# Mutating a nanobody against a DUF1963 protein

Target, a DUF1963 domain-containing protein from Novosphingobium chloroacetimidivorans: MAIDWQKLPERGSALPFNGDQVLLAVPNRLASGRTDPDFPYELHLARWDDDEGMWATNETDDETDGILWLAAAAPTFWAEIDLPY

Starting nanobody: QVQLVESGGGSVQAGGSLRLSCAASGSLFDLPSMAWFRQAPGKGREGVAVIGFTPYYSDAVKGRFTISQDNAKNTLYLQMNSLKPEDTAMYYCAALKPYNSPSRTSPFDDFDYWGQGTQVTVSS

Structure prediction before any mutation:
């Protein structure tokens, strides 16, 4: 029943999936660079966008209705999601 | 201390090629994104190429420039082919700490670490 987290590859390596929506774990880093011990990760649904070189999240900017993006290296783990049906 | 050092700049005729190198300390080379930027005289600094997972290029250089790396040497490269006079600029190597929140960003935003630059001059 646990989510099967996979580590994202290092810089310069191809992603092991083809642009489907995935679950991303993004570390909550304190100003010191250390991970928040109480809330070590934020979770985001996103897909990799080759044309933009970034993760397209399912979140939008309230002001512009544009997609909110994550930098390539912001997440450290990913997981497949099984859509209902 | 400066931990990103660019080299390989110089003068070349239009249509020529140059290869830039960026020697990085191990701690900076371990950062998740590295990139090349350039700044022409009297203009703002602009992104050229960034490598996260696959390379991303600005429209001005797609098909002509290639970013690559040699992990054994902690070195980032920019191969520049089919050079044009408008490619004349100071070229900088940069490295990024990741952000942890979605935002209105681009792949070239918010780089934290910068080299001193190497000059590329392309004559007609």
């Amino acid at each position: 029943m646990a989510i099967d987290w996979q580590k994202l590859p290092e810089r310069g390596s191809a992603l092991p999936f083809n642009g489907d929506q995935v679950l991303l774990a993004v570390p909550n880093r304190l100003a010191s660079g250390r991970t928040d011990p109480d809330f070590p990760y934020e979770l985001h649904l996103a897909r990799w966008d080759d044309d933009e070189g970034m993760w397209a999240t399912n979140e939008t900017d309230d002001e512009t209705d544009g997609i909110l993006w994550l930098a390539a290296a912001a997440p450290t783990f990913w997981a497949e999601i099984d859509l209902p049906y | 201390q400066v931990q990103l050092v660019e080299s390989g700049g110089g003068s070349v005729q239009a249509g020529g090629s140059l290869r830039l190198s960026c020697a990085a300390s191990g701690s900076l080379f371990d950062l998740p994104s590295m990139a090349w930027f350039r700044q022409a005289p009297g203009k703002g600094r602009e992104g050229v190429a960034v490598i996260g997972f696959t390379p991303y290029y600005s429209d001005a250089v797609k098909g002509r420039f290639t970013i690559s790396q040699d992990n054994a040497k902690n070195t980032l490269y920019l191969q520049m082919n089919s050079l044009k006079p408008e490619d004349t600029a100071m070229y900088y190597c940069a490295a990024l700490k990741p952000y942890n929140s979605p935002s209105r960003t681009s792949p070239f935003d918010d780089f934290d670490y910068w080299g001193q630059g190497t000059q590329v001059t392309v004559s007609s």

The nanobody's CDR1 begins near target Arg11 and Ala73, CDR2 meets a hydrophobic patch around target Trp48 and Trp55, and CDR3 runs beside target Leu68 to Leu70. Numbering is sequential along each chain, with no antibody scheme. All structures and binding changes here are computed, and none is confirmed by measurement.

## Step 1

Problem: Binder Pro32 rests on target Ala73, and binder Tyr56 lies along target Asp51, Glu52 and Gly53. What does P32T+Y56W do?

Solution: Predicted binding is weaker than for the starting design, which remains the current lead. The variant has no reliable pose, so contacts cannot explain the loss.

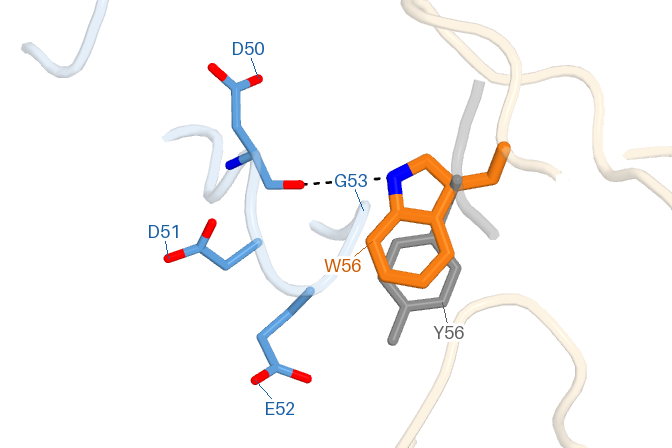
Y56W near target Asp51, Glu52 and Gly53, with the old side chain gray, the new one orange and target residues blue. Dashes in these pictures mark polar contacts in a single prediction; a bond that most other predictions lack is treated as absent in the text.

## Step 2

Problem: Beside Pro32, binder Ser33 grazes target Arg11 and Ala73. How does P32R+S33I fare?

Solution: The modelled interface deteriorates, and the pair is dropped. Again the placement is uncertain. Larger side chains may crowd this part of CDR1, but that is conjecture.

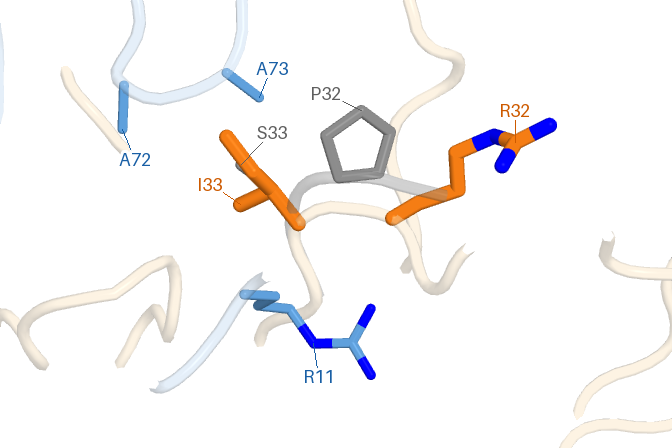
P32R+S33I laid onto the earlier design's pose, near target Arg11, Ala72 and Ala73.

## Step 3

Problem: Binder Gly52 forms a backbone hydrogen bond with target Gly12. What follows from G52D?

Solution: Predicted binding is far stronger, and this becomes the current lead. Asp52 keeps the bond and reaches target Ala72. Elsewhere, binder Thr54 bonds to target Asp50, while binder Pro102 gains target Val26 and a backbone bond with Ala71. Replacing a flexible glycine with a small polar residue may help seat both loops.

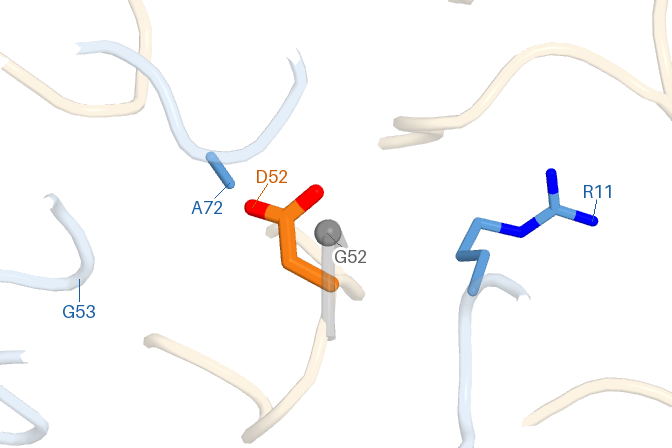
G52D among target Arg11, Gly53 and Ala72.

## Step 4

Problem: Binder Pro32 and Ser33 sit by target Ala73, and binder Ile51 leans on target Arg11 and Gly12. Binder Arg104 touches target Ala71 and bonds to the Trp69 backbone. What comes of P32R+S33R+I51T+R104F?

Solution: The modelled interaction gets much weaker, and the current lead stays. No dependable pose emerges. Added positive charge near target Arg11 could be unfavorable, though no mutation can be singled out.

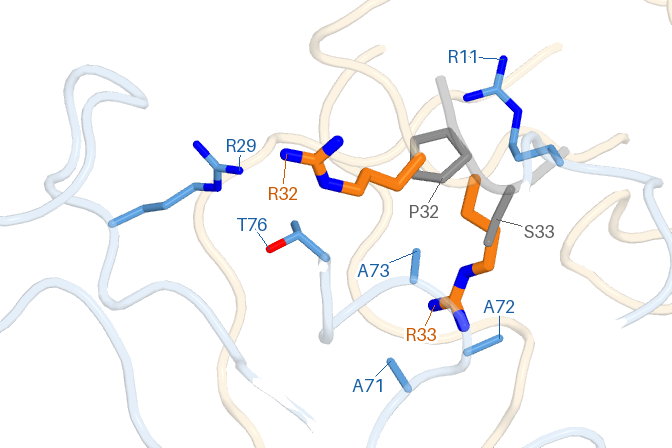
P32R+S33R near target Arg11, Arg29, Ala72 and Ala73.

## Step 5

Problem: Binder Pro102 contacts target Val26 and the Ala71 backbone, while binder Ser103 only brushes target Leu68 to Leu70. What is the effect of P102I+S103Y?

Solution: The modelled interface improves, and both mutations are carried forward. Ile102 retains proline's contacts and adds target Leu70 and Ala74. Tyr103 lies against target Leu68 and Leu70 and hydrogen-bonds to Glu42. Together, the larger side chains probably cover this hydrophobic surface more fully.

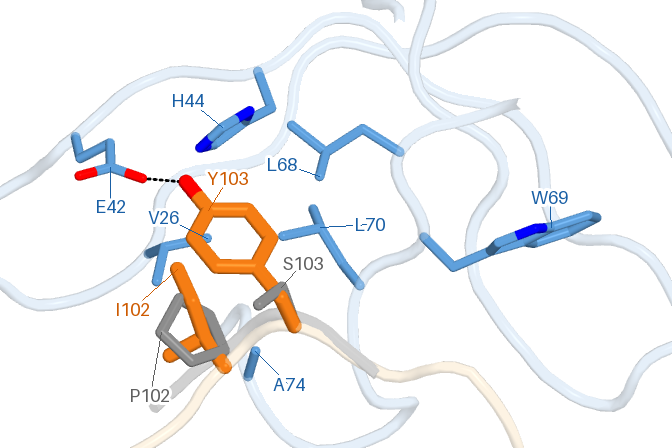
P102I+S103Y with target Val26, Glu42, Leu68, Leu70 and Ala74.

## Step 6

Problem: Binder Asp30 skims target Arg11, to which binder Leu31 makes a backbone bond. Binder Pro32 meets target Ala73, and binder Asp52 meets target Gly12 and Ala72. How does D30G+L31G+P32A+D52P compare?

Solution: Predicted binding is much weaker, so the set is discarded. Gly30 has no lasting contact, and Gly31 and Ala32 hardly reach the target. Pro52 keeps the Gly12 bond and touches target Trp48, but binder Thr54 loses target Asp50. A looser CDR1, a distorted CDR2 or both may be responsible.

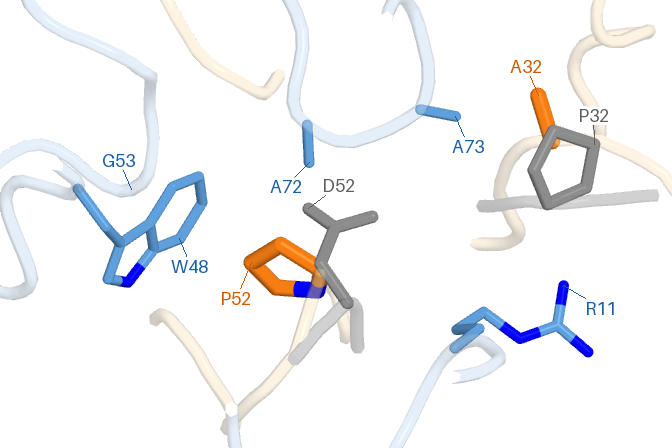
D52P+P32A near target Arg11, Trp48, Ala72 and Ala73.

## Step 7

Problem: Binder Leu28 has no persistent contact, and binder Asp52 meets target Gly12 and Ala72. Binder Thr54 bonds to target Asp50, and binder Tyr99 rests on target Arg29. What does L28I+D52S+T54Q+Y99L do?

Solution: The modelled interaction gets stronger, giving a new current lead. Ser52 preserves the Gly12 bond, so an acid seems unnecessary there. The longer Gln54 keeps Asp50 while reaching target Ala14 and the Leu15 backbone. Leu99 touches target Ala73 and Ala74 and bonds through its backbone to Arg29.

Binder Ile28 and Asn71 gain bonds to target Arg11, as binder Phe29 loses its own. The broader network plausibly helps, but the credit cannot be divided.

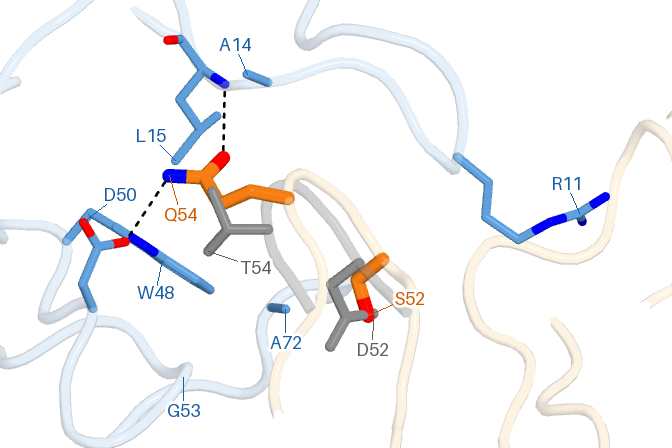
D52S+T54Q with target Ala14, Leu15, Asp50 and Ala72.

## Step 8

Problem: Binder Phe53 nestles among target Leu8, Pro9, Leu15, Trp48, Trp55 and Ala72. Binder Pro32 touches target Ala73, and binder Asn100 grazes target Arg29 and Leu30. What happens with P32I+F53L+N100W?

Solution: The modelled interface deteriorates sharply, and none of these is kept. Ile32 still meets Ala73, and Trp100 finds target Leu30 and Ala31. Leu53, however, loses Pro9 and Trp55, and takes over the target Gly12 bond from binder Ser52. Leucine may underfill a pocket suited to an aromatic ring.

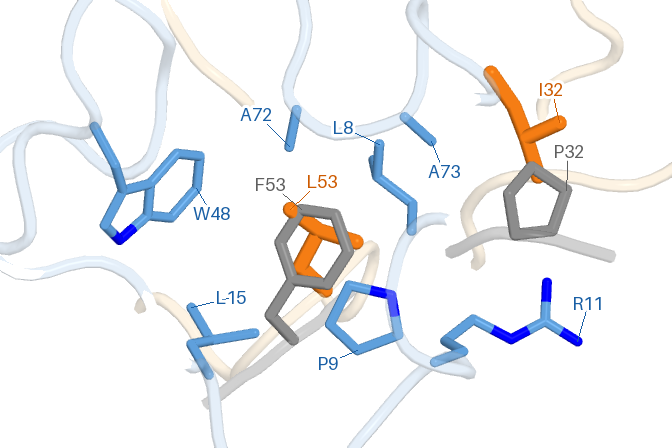
F53L+P32I among target Pro9, Leu15, Trp48 and Ala73.

## Step 9

Problem: Binder Ser33 lightly touches target Arg11 and Ala73. Binder Tyr56 covers target Glu52 and Gly53 and bonds to the Asp51 backbone, while binder Leu99 meets target Arg29, Ala73 and Ala74. How does S33W+Y56N+L99A fare?

Solution: Predicted binding is far weaker, leaving the current lead in place. Trp33 reaches target Ala72 and Ala73, but Asn56 has only a bond to the target Asp50 backbone and Ala99 makes no stable contact. Binder Gln54 also loses target Ala14 and Leu15. The lost coverage probably outweighs what tryptophan adds.

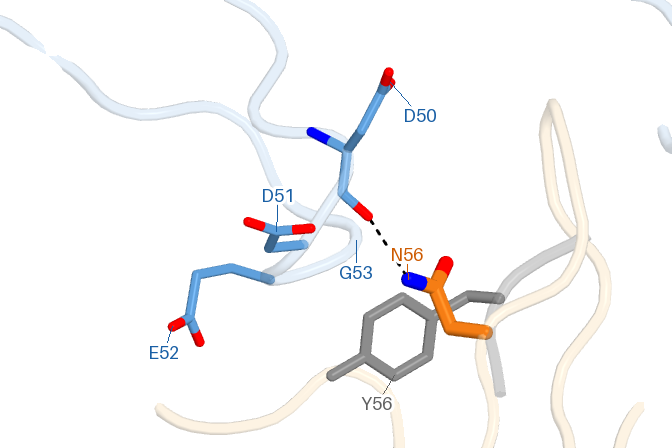
Y56N beside target Asp50, Asp51, Glu52 and Gly53.

## Step 10

Problem: Binder Pro32 sits on target Ala73, and binder Tyr103 now spans target His44, Leu68 and Leu70. What follows from P32E+Y103M?

Solution: The modelled interaction gets much weaker, and the pair is set aside. Glu32 keeps Ala73, but Met103 retains only Leu68, and binder Ile28 and Asn71 lose their bonds to target Arg11. A flexible chain may cover less than the flat ring, although a charge at position 32 could also contribute.

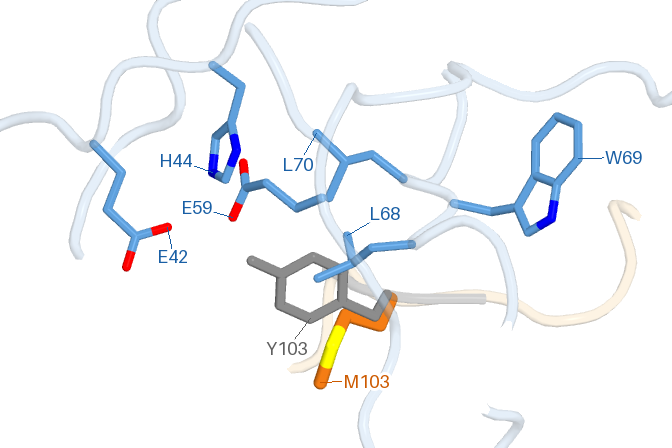
Y103M near target His44, Leu68 and Leu70.

## Step 11

Problem: Binder Phe29 has no regular contact, binder Tyr56 lines target Asp51 to Gly53, and binder Leu99 meets target Arg29, Ala73 and Ala74. Binder Arg104 engages target Trp69 and Ala71. What does F29L+Y56K+L99K+R104I do?

Solution: Predicted binding is weaker, so the current lead stands. Leu29 stays out of contact, and the lysines keep hydrogen bonds but give up the packing. Ile104 adds target Met54 and Leu70, while binder Ile102 loses target Val26 and Leu70. On balance, the lost packing seems to dominate.

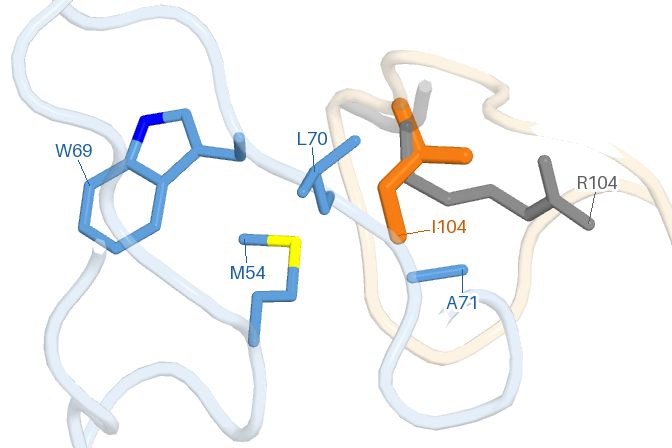
R104I with target Met54, Trp69, Leu70 and Ala71.

## Step 12

Problem: Binder Phe53 occupies the pocket by target Trp48 and Trp55. Binder Arg104 engages target Trp69 and Ala71, and binder Thr105 just reaches target Met54. What is the effect of F53Y+R104V+T105R?

Solution: The modelled interface improves, and this variant becomes the current lead. Tyr53 keeps most of the pocket contacts and hydrogen-bonds to the target Ala72 backbone. Val104 preserves the Trp69 backbone bond and fits against target Met54, Trp69 and Ala71. Arg105 forms salt bridges with target Asp61 and Glu63 and touches Thr64.

Each new side chain suits its surroundings, so any may contribute. The gain comes despite binder Leu99 losing target Ala73 and Ala74.

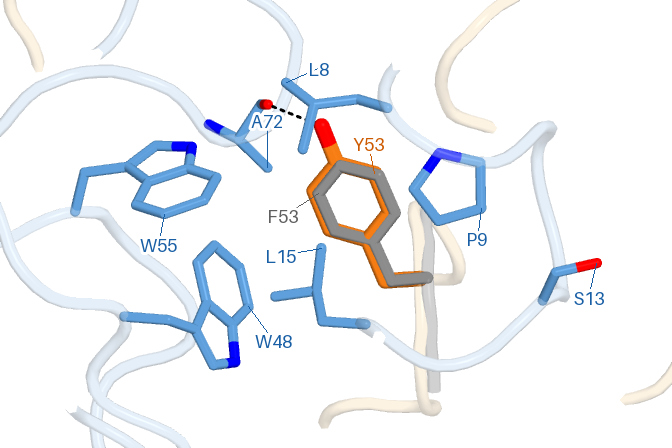
F53Y among target Pro9, Leu15, Trp48, Trp55 and Ala72.

## Step 13

Problem: Binder Leu31 bonds through its backbone to target Arg11. How does L31F compare?

Solution: Predicted binding is essentially unchanged, and leucine stays. Phe31 makes the same bond, probably because either side chain supports that backbone position.

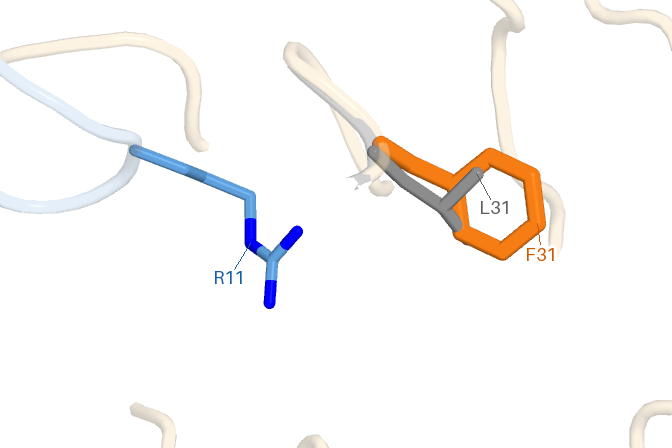
L31F beside target Arg11.

## Step 14

Problem: Binder Pro32 and Ser33 lie by target Ala73, binder Pro98 rests on target Arg29, and binder Arg105 pairs with target Asp61 and Glu63. What comes of P32F+S33L+P98R+R105E?

Solution: The modelled interaction gets weaker, and the set is dropped. Phe32 and Leu33 add little, while Arg98 trades Arg29 for a bond to the target Ala31 backbone. Glu105 loses the salt bridges and only skims target Met54. Repulsion from the acidic loop is a likely contributor, though it is not isolated.

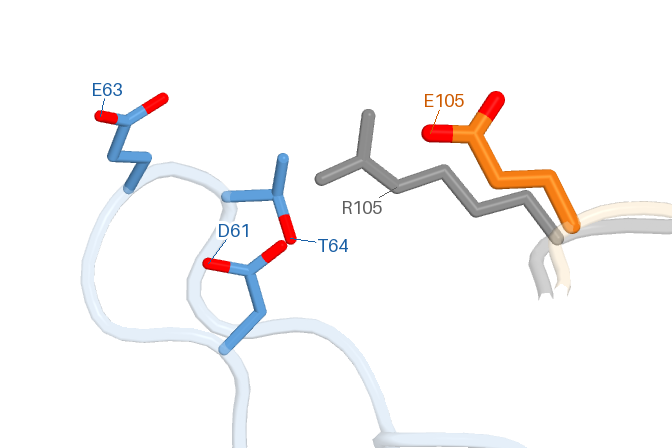
R105E near target Asp61, Glu63 and Thr64.

## Step 15

Problem: Binder Tyr53 contacts target Pro9, Leu15, Trp48, Trp55 and Ala72. What does Y53S do?

Solution: The modelled interface deteriorates greatly, so tyrosine is retained. Ser53 makes backbone bonds with target Gly12 and Ser13, but of the pocket it touches only Leu15. This lone mutation suggests that such bonds cannot replace the ring's packing, consistent with step 8.

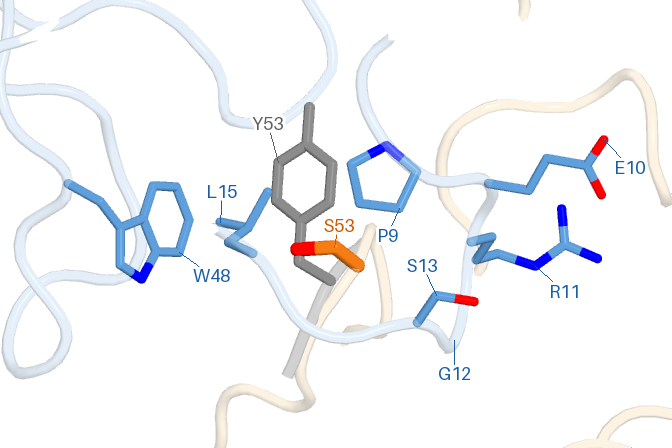
Y53S near target Gly12, Ser13, Leu15 and Trp48.

## Step 16

Problem: Binder Leu31 bonds to target Arg11, binder Pro32 touches target Ala73, and binder Phe111 has no consistent contact. How does L31F+P32L+F111L fare?

Solution: Predicted binding is weaker, and the current lead holds. Phe31 keeps its bond, Leu111 remains out of contact, and Leu32 spreads onto target Arg11 and Ala72, while binder Tyr53 loses Ala72. Since L31F alone was neutral, crowding by Leu32 or an indirect effect of Leu111 is the likelier cause.

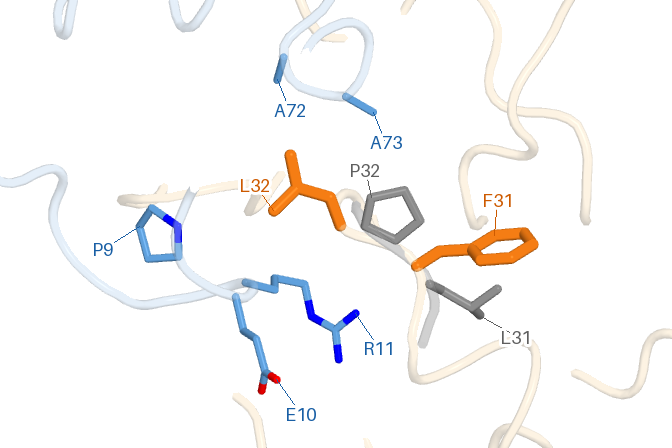
P32L+L31F near target Arg11, Ala72 and Ala73.

## What this target wants

The best design comes from step 12, and its predicted binding is far stronger than the start's, with a confidently modelled interface. It carries L28I+G52S+F53Y+T54Q+Y99L+P102I+S103Y+R104V+T105R.

Final nanobody: QVQLVESGGGSVQAGGSLRLSCAASGSIFDLPSMAWFRQAPGKGREGVAVISYQPYYSDAVKGRFTISQDNAKNTLYLQMNSLKPEDTAMYYCAALKPLNSIYVRSPFDDFDYWGQGTQVTVSS

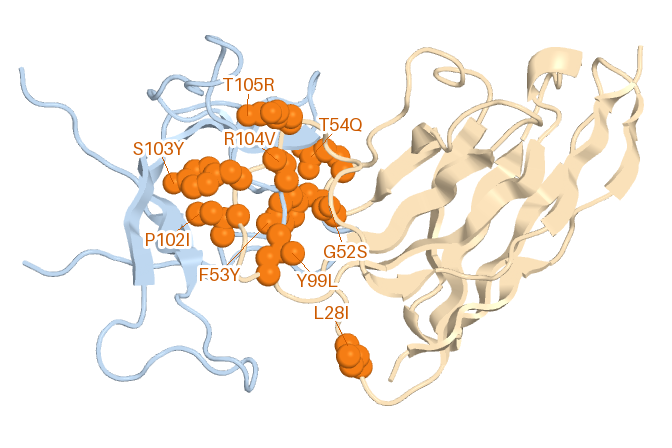
The whole final complex, with the target pale blue, the binder pale orange and side chains that differ from the start as orange spheres.

In CDR2, the predictions favor an aromatic ring at binder position 53, in the pocket by target Trp48 and Trp55. They also favor a small polar residue at 52, glutamine at 54 reaching target Leu15 and Asp50, and tyrosine at 56. Target Arg11 is held by the CDR1 backbone and by binder framework residues Gln69 and Asn71.

In CDR3, they favor branched hydrophobic residues at 102 and 104, with backbone bonds to target Ala71 and Trp69. Tyrosine at 103 covers target His44, Leu68 and Leu70, and arginine at 105 faces target Asp61 and Glu63.

The predictions most directly disfavor shrinking position 53. Less certainly, since these mutations always came with others, they argue against an acid at 105, enlarging Ser33, or replacing Pro32, Tyr56 or Tyr103.